Client: The target is a DUF6915 domain-containing protein.

Target sequence: MNSWNHAVSAARKWGGEPDHYIAVEEFLDSSKEIFGDVRHRSMYHHTAGVWLCQRIFGRTITVPKINGHGSVDIPVRLIAERHVIEDLGWLPSPADYIAGMPIKPWMSGSQRKELPLSHLLQGEPA

Starting minibinder: MPDLEPFPDPRDAVLGLSIAAFGAGFFARNQTKDPELRKRALAVADEATRLAREVLKRMEEEEKQ

Predicted structure:
Amino acid sequence: MNSWNHAVSAARKWGGEPDHYIAVEEFLDSSKEIFGDVRHRSMYHHTAGVWLCQRIFGRTITVPKINGHGSVDIPVRLIAERHVIEDLGWLPSPADYIAGMPIKPWMSGSQRKELPLSHLLQGEPA
Amino acid sequence: MPDLEPFPDPRDAVLGLSIAAFGAGFFARNQTKDPELRKRALAVADEATRLAREVLKRMEEEEKQ
Repeated sequence: MNSWNHAVSAARKWGGEPDHYIAVEEFLDSSKEIFGDVRHRSMYHHTAGVWLCQRIFGRTITVPKINGHGSVDIPVRLIAERHVIEDLGWLPSPADYIAGMPIKPWMSGSQRKELPLSHLLQGEPA
Repeated sequence: MPDLEPFPDPRDAVLGLSIAAFGAGFFARNQTKDPELRKRALAVADEATRLAREVLKRMEEEEKQ
């Protein structure tokens, strides 16, 4: 789901227009400019990204009420959490991302077992 | 203890605030051309670091009890 579609979804949920939400939505997707696939979500689609939104954009945004009379303050936390849940189906922590990484051979240090670091750094003892 | 929302507990909050400082700096350097937003993001990176230290301090104090 792109940032605009998230903003439309938020406006349907809480009122106002997509333009009220788009800055928060675009922040969460901003890593797309650097990463070429869905792995860009590891940068902000988690509890730390939600925390960042609250600090960068403030604790709330104000939108017109759905009934058309007056306004309501929407917690930025909820906007950001909804974006993440719409994309991932849940709200992970950064630790959940780390725990979910595929295990790769280089993570086990198999090269180190064959060539000890002291040998590599100083060469063979004379 | 500082407000931990949306983090579920203090240990997760320390990791999360560390990642947030990284993410804020990354956003400021690579993700925005808006000077005011960049300045705000860098201030938030500093806040995240400060709060992580406070959470660690509080965890240490609670371990003494």

Consultant: Every structure and outcome discussed here is computed rather than measured.

Client: The first step applies D12L, F22V and A24V to the starting binder. What happens?

Consultant: The combination is expected to hurt, so the start remains the reference, meaning the best design so far. In the binder's first helix, Phe22 rests against target Met43, Asp12 grazes target Ser93 and Ala95, and Ala24 grazes target Leu52. The variant has no reliable placement on the target. Valine may be too short to replace Phe22, but no substitution is isolated.

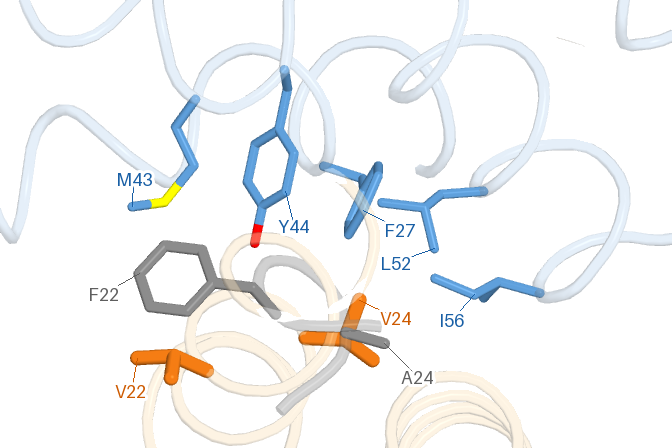
A24V and F22V near target Met43, Tyr44 and Leu52, with old side chains gray, new ones orange and target residues blue. Here and below, any dashes link polar atoms that lie close in one sampled model; the text goes by what most predictions agree on, which may be fewer bonds.

Client: What about G16P with L17M?

Consultant: That pair is predicted to be damaging. Binder Gly16 lies lightly against target Ala48 and Pro94, and binder Leu17 meets target Trp51. The new contacts are uncertain, but proline lacks a backbone amide hydrogen and could disrupt the first helix.

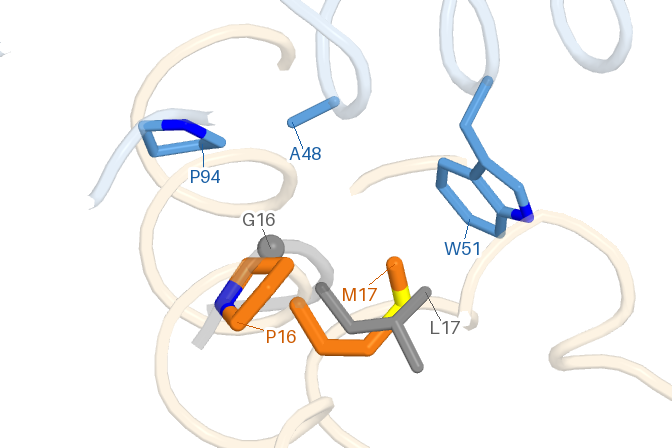
G16P and L17M beside target Ala48, Trp51 and Pro94.

Client: And A20V with F27L?

Consultant: They are expected to hurt. Binder Ala20 nestles against target Trp51 and Leu52. The binder's Phe27 contacts the target's Phe27 and Ser30, and its backbone hydrogen-bonds to target Tyr44. With no dependable pose for the variant, crowding by valine and loss of the aromatic ring are only possible explanations.

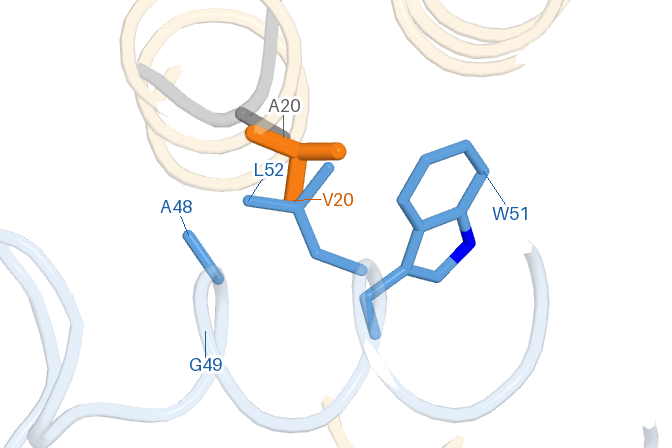
A20V overlaid on the reference pose, near target Ala48, Trp51 and Leu52.

Client: How do F7H and L17I fare?

Consultant: This step is predicted to be damaging. Phe7, in the binder's opening loop, covers target Thr47, Ala48 and Trp51, sharing that tryptophan with binder Leu17. A more polar histidine or a differently branched isoleucine might fit this patch poorly, though the variant's position is unresolved.

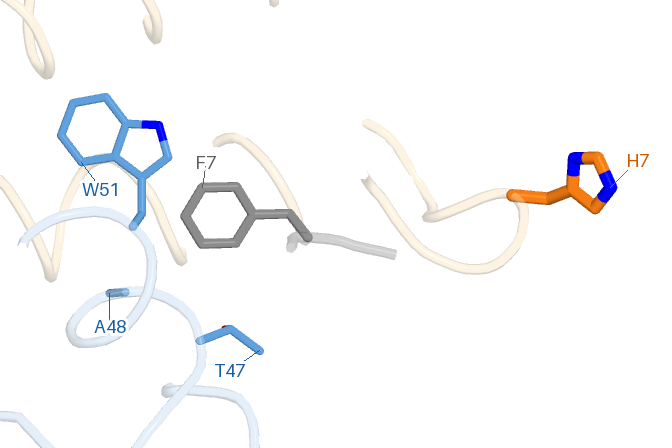
F7H overlaid on the reference pose, beside target Thr47, Ala48 and Trp51.

Client: Next come E5Q, F7M and L37I.

Consultant: Together they are expected to hurt. Binder Glu5 forms a salt bridge with target Arg77, and Leu37, in the binder's second helix, skims target Ile56. No trustworthy pose emerges. Removing the charge at position 5 or the ring at position 7 could each be responsible.

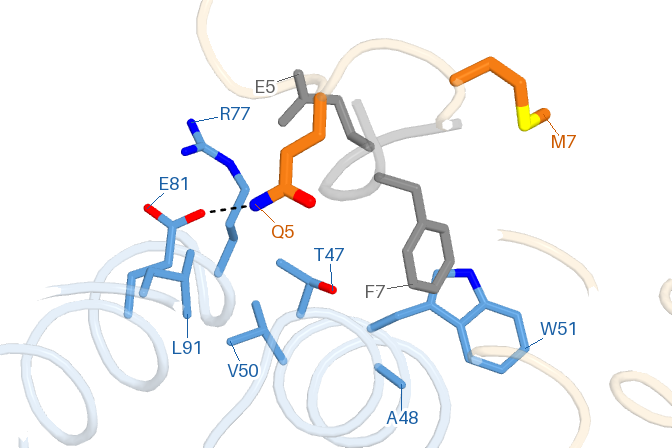
E5Q and F7M near target Thr47, Trp51 and Arg77.

Client: What do L17V, A24S and F27L do?

Consultant: These are predicted to be damaging, again without a clear placement. The binder's side chains facing target Trp51 and Phe27 shrink, and a hydroxyl arrives near target Leu52, all plausibly costing hydrophobic contact. F27L recurs here, but never appears alone.

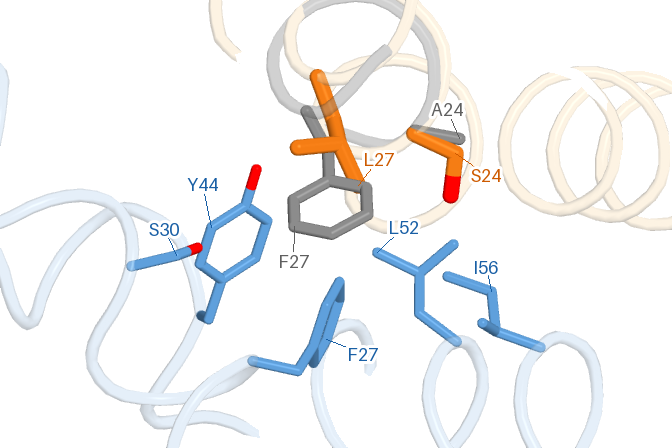
F27L and A24S overlaid on the reference pose, near target Phe27, Ser30 and Leu52.

Client: And I19L with G23A?

Consultant: The pair is expected to hurt. Binder Ile19 touches target Ala48 and Pro94, while the backbone of binder Gly23 hydrogen-bonds to target Tyr44. Such a close approach may leave little room for a side chain, although the variant's pose is too uncertain to confirm that.

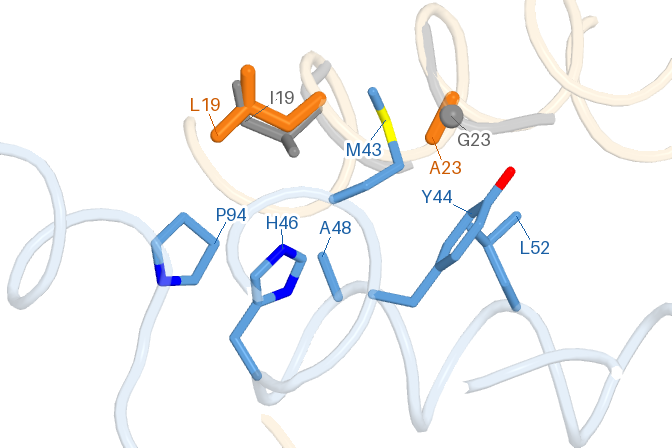
G23A and I19L near target Tyr44, Ala48 and Pro94.

Client: What follows from P6F, L15I and F27W?

Consultant: This set is predicted to be advantageous and becomes the reference. Binder Pro6 touches target Thr47, Val50 and Trp51; Phe6 gives up Thr47 but extends to Gln54 and Arg77. Binder Trp27 keeps target Phe27 and reaches Ile56, dropping the Ser30 contact and the backbone bond to Tyr44. Binder Ile15 loses the leucine's contact with target Ala95. Elsewhere, binder Asp3 gains packing and a hydrogen bond with target Trp51, while binder Asn30 leaves target Ile34. The larger rings may cover the surface better, but the credit belongs to the set.

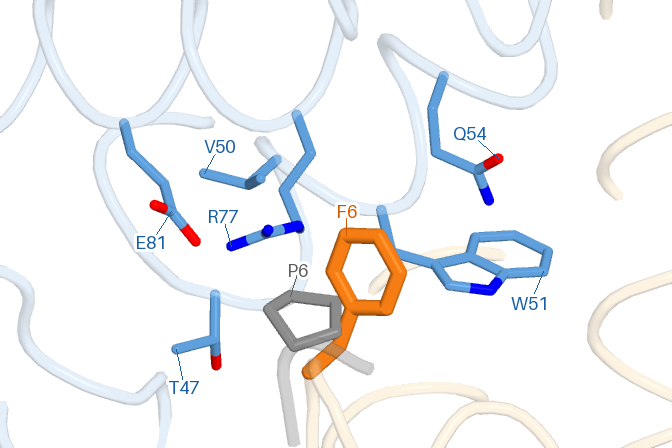
P6F beside target Val50, Trp51, Gln54 and Arg77.

Client: What about A28G alone?

Consultant: It is expected to help greatly, and is carried forward. Neither alanine nor glycine at this first-helix position steadily touches the target. Binder Gln31 gains a hydrogen bond to the backbone of target Ser30, and binder Leu37 meets target Phe57. Meanwhile, binder Phe7, Ile19 and Phe26 lose target Thr47, Ala48 and Met43, respectively. Removing the methyl may let the helices settle differently, but the contacts do not explain so large a gain.

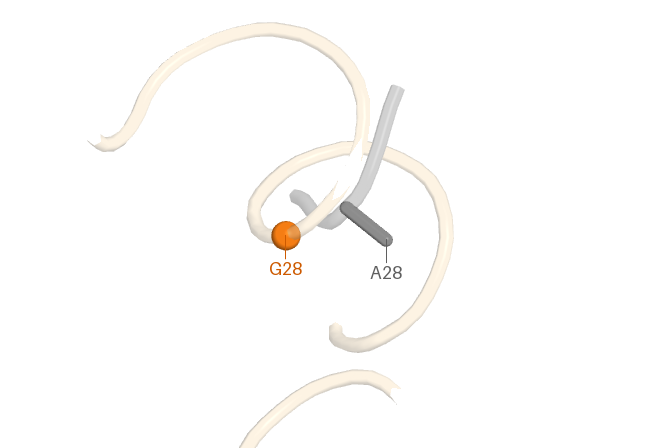
A28G in the binder, with no target residue close enough to draw.

Client: The next step combines F6I, G23K and L37F.

Consultant: It is predicted to be severely damaging. Binder Ile6 trades target Gln54 for Thr47, and binder Phe37 adds target Ala23 to Phe57. Binder Lys23 lies against target Met43 and Tyr44, bonding to the Met43 backbone in place of glycine's bond to Tyr44. Binder Pro2 and Asp3 gain contacts, but binder Phe22, Arg40 and Glu47 lose their packing against target Met43, Ile56 and Trp51, respectively. The long lysine may displace established contacts, though its effect is not isolated.

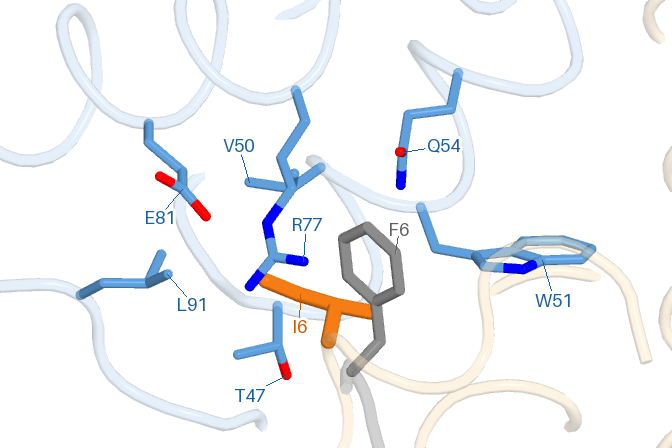
F6I near target Thr47, Val50, Trp51 and Arg77.

Client: How does E5D do?

Consultant: It is predicted to be tolerated, with essentially no change, so the reference stays. Binder Asp5 keeps the salt bridge to target Arg77 without glutamate's additional packing, and binder Arg40 gains a hydrogen bond to the backbone of target Arg55. Either acid seems long enough.

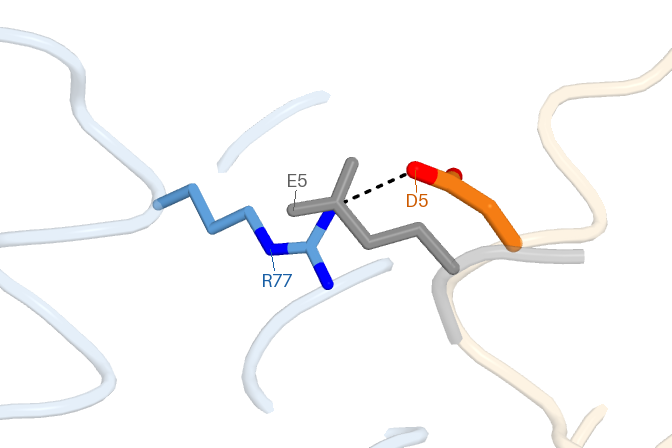
E5D beside target Arg77.

Client: And F7Y?

Consultant: That substitution is expected to hurt badly. Binder Phe7 sits against target Ala48 and Trp51, whereas Tyr7 contacts target Pro94 instead. Neighbouring binder Phe6 gains target Thr47 but loses Val50, Gln54 and Arg77. The added hydroxyl probably fits this nonpolar site poorly and shifts the loop.

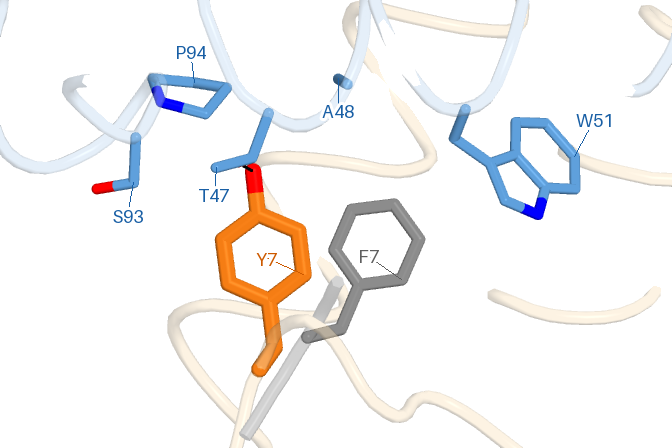
F7Y near target Ala48, Trp51 and Pro94.

Client: What if E5D comes with Q31I?

Consultant: The pair is expected to help, and both enter the reference. Binder Asp5 retains the bridge to target Arg77. Binder Ile31 still touches target Ser30, but gives up glutamine's hydrogen bonds to that residue's backbone and to target Glu33. Binder Asp3 now bonds to target Gln54, binder Phe7 exchanges target Trp51 for Thr47, and binder Arg40 moves its hydrogen bond from the backbone of target Ile56 to that of Arg55. Since E5D alone is neutral, Q31I likely drives the gain, perhaps because nonpolar packing serves better here than hydrogen bonds that compete with water.

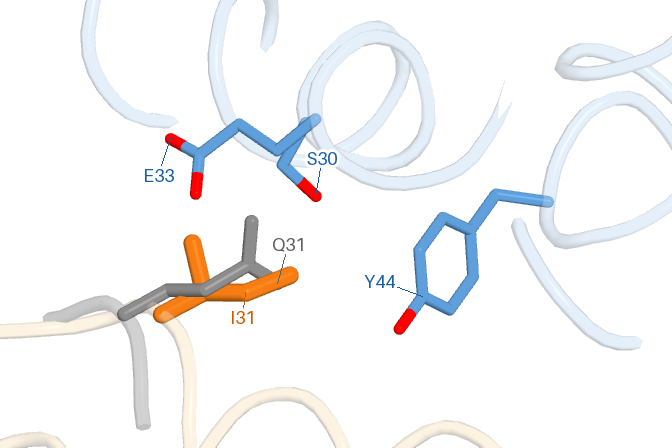
Q31I beside target Ser30, Glu33 and Tyr44.

Client: How about G16F and R40F?

Consultant: They are predicted to be highly damaging. Unlike glycine, binder Phe16 presses against target Thr47, Ala48, Trp51 and Pro94. Binder Phe40 only brushes target Ile56, losing arginine's firmer contact there and its bond to the target Arg55 backbone. Binder Ile15 and Ala41 gain packing, but the binder's loop loses its links to target Val50, Gln54 and Arg77. The ring at position 16 may crowd that loop, and removing a positive charge near target Arg55 does not appear to compensate.

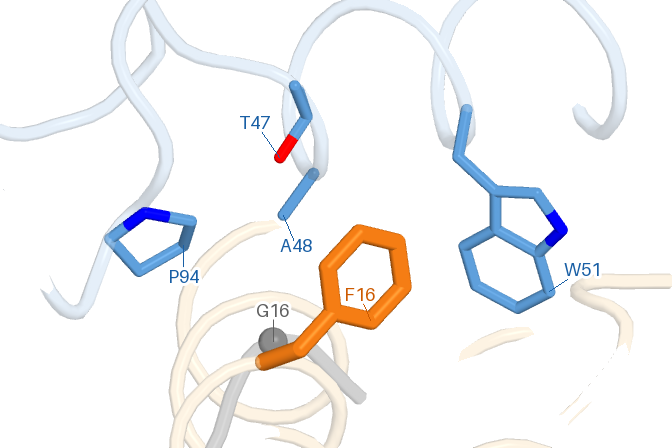
G16F near target Thr47, Ala48, Trp51 and Pro94.

Client: What do V14A and A52K bring?

Consultant: This step is predicted to be advantageous, and both substitutions are kept. Binder positions 14 and 52, in the first and second helices, have no lasting target contact before or after. Binder Phe7 regains target Trp51, which suggests an indirect effect, but the cause is unclear.

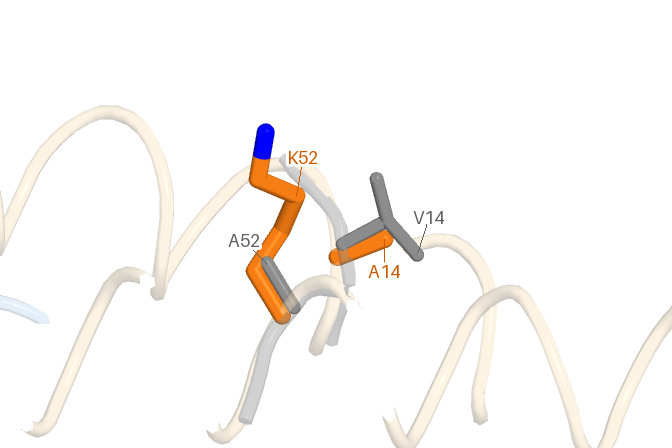
V14A and A52K in the binder, with no target residue near enough to show.

Client: And D5W with A41I?

Consultant: They are expected to hurt considerably. Binder Trp5 lies against target Arg77 but cannot form aspartate's salt bridge. Binder Ile41 presses on target Ile56, which alanine only skims, while binder Trp27 loses target Ile56 and Phe57, and binder Asp3 loses its bond to target Gln54. Both the missing charge and competition for space around Ile56 may contribute.

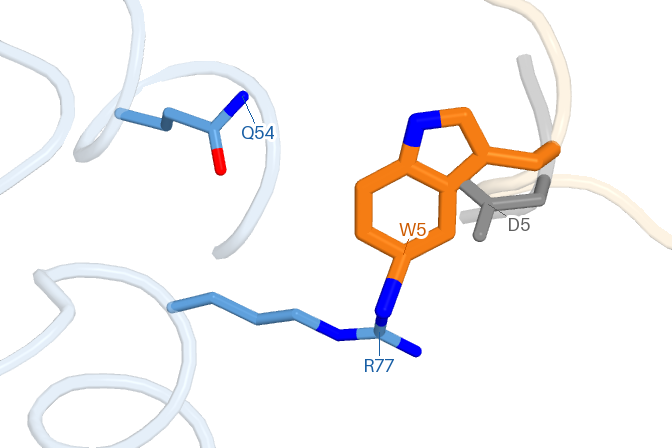
D5W beside target Gln54 and Arg77.

Client: Which design is best overall?

Consultant: The one carrying E5D, P6F, V14A, L15I, F27W, A28G, Q31I and A52K. It is predicted to be far better than the start, with a confidently modelled interface.

Final sequence: MPDLDFFPDPRDAAIGLSIAAFGAGFWGRNITKDPELRKRALAVADEATRLKREVLKRMEEEEKQ

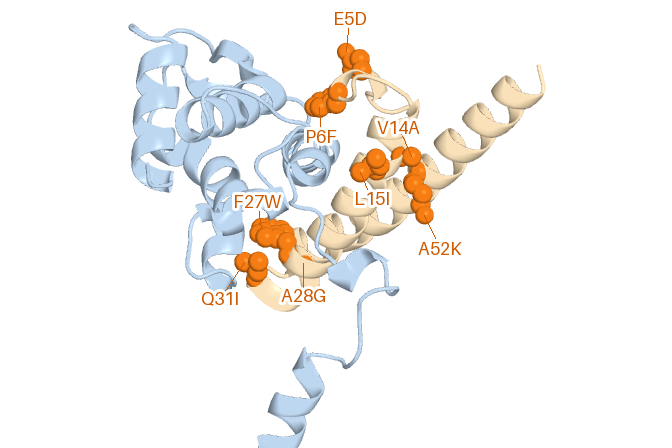
The whole final complex, with the target pale blue, the binder pale orange and side chains that differ from the start as orange spheres.

Client: So what does this target want from a binder?

Consultant: The predictions favor hydrophobic cover around target Trp51, supplied by binder Phe6, Phe7, Leu17, Ala20, Val44, Ala48 and Leu51. Binder Trp27 spans target Phe27, Ile56 and Phe57, while binder Ile19, Phe22, Phe26, Ile31 and Leu37 extend the nonpolar surface. Among polar contacts, they favor acids at binder positions 5 and 47 opposite target Arg77 and Arg55, with binder Asp3 bonding to target Gln54 and binder Arg40 to the target backbone.

They also favor glycine at binder position 28, and the Ala14 and Lys52 pair, despite their lack of steady target contact. The clearest thing to avoid is tyrosine at binder position 7. More tentatively, because those substitutions come in groups, the predictions favor keeping binder Gly16 and Gly23, the negative charge at 5, an aromatic ring at 27 and a small side chain at 41.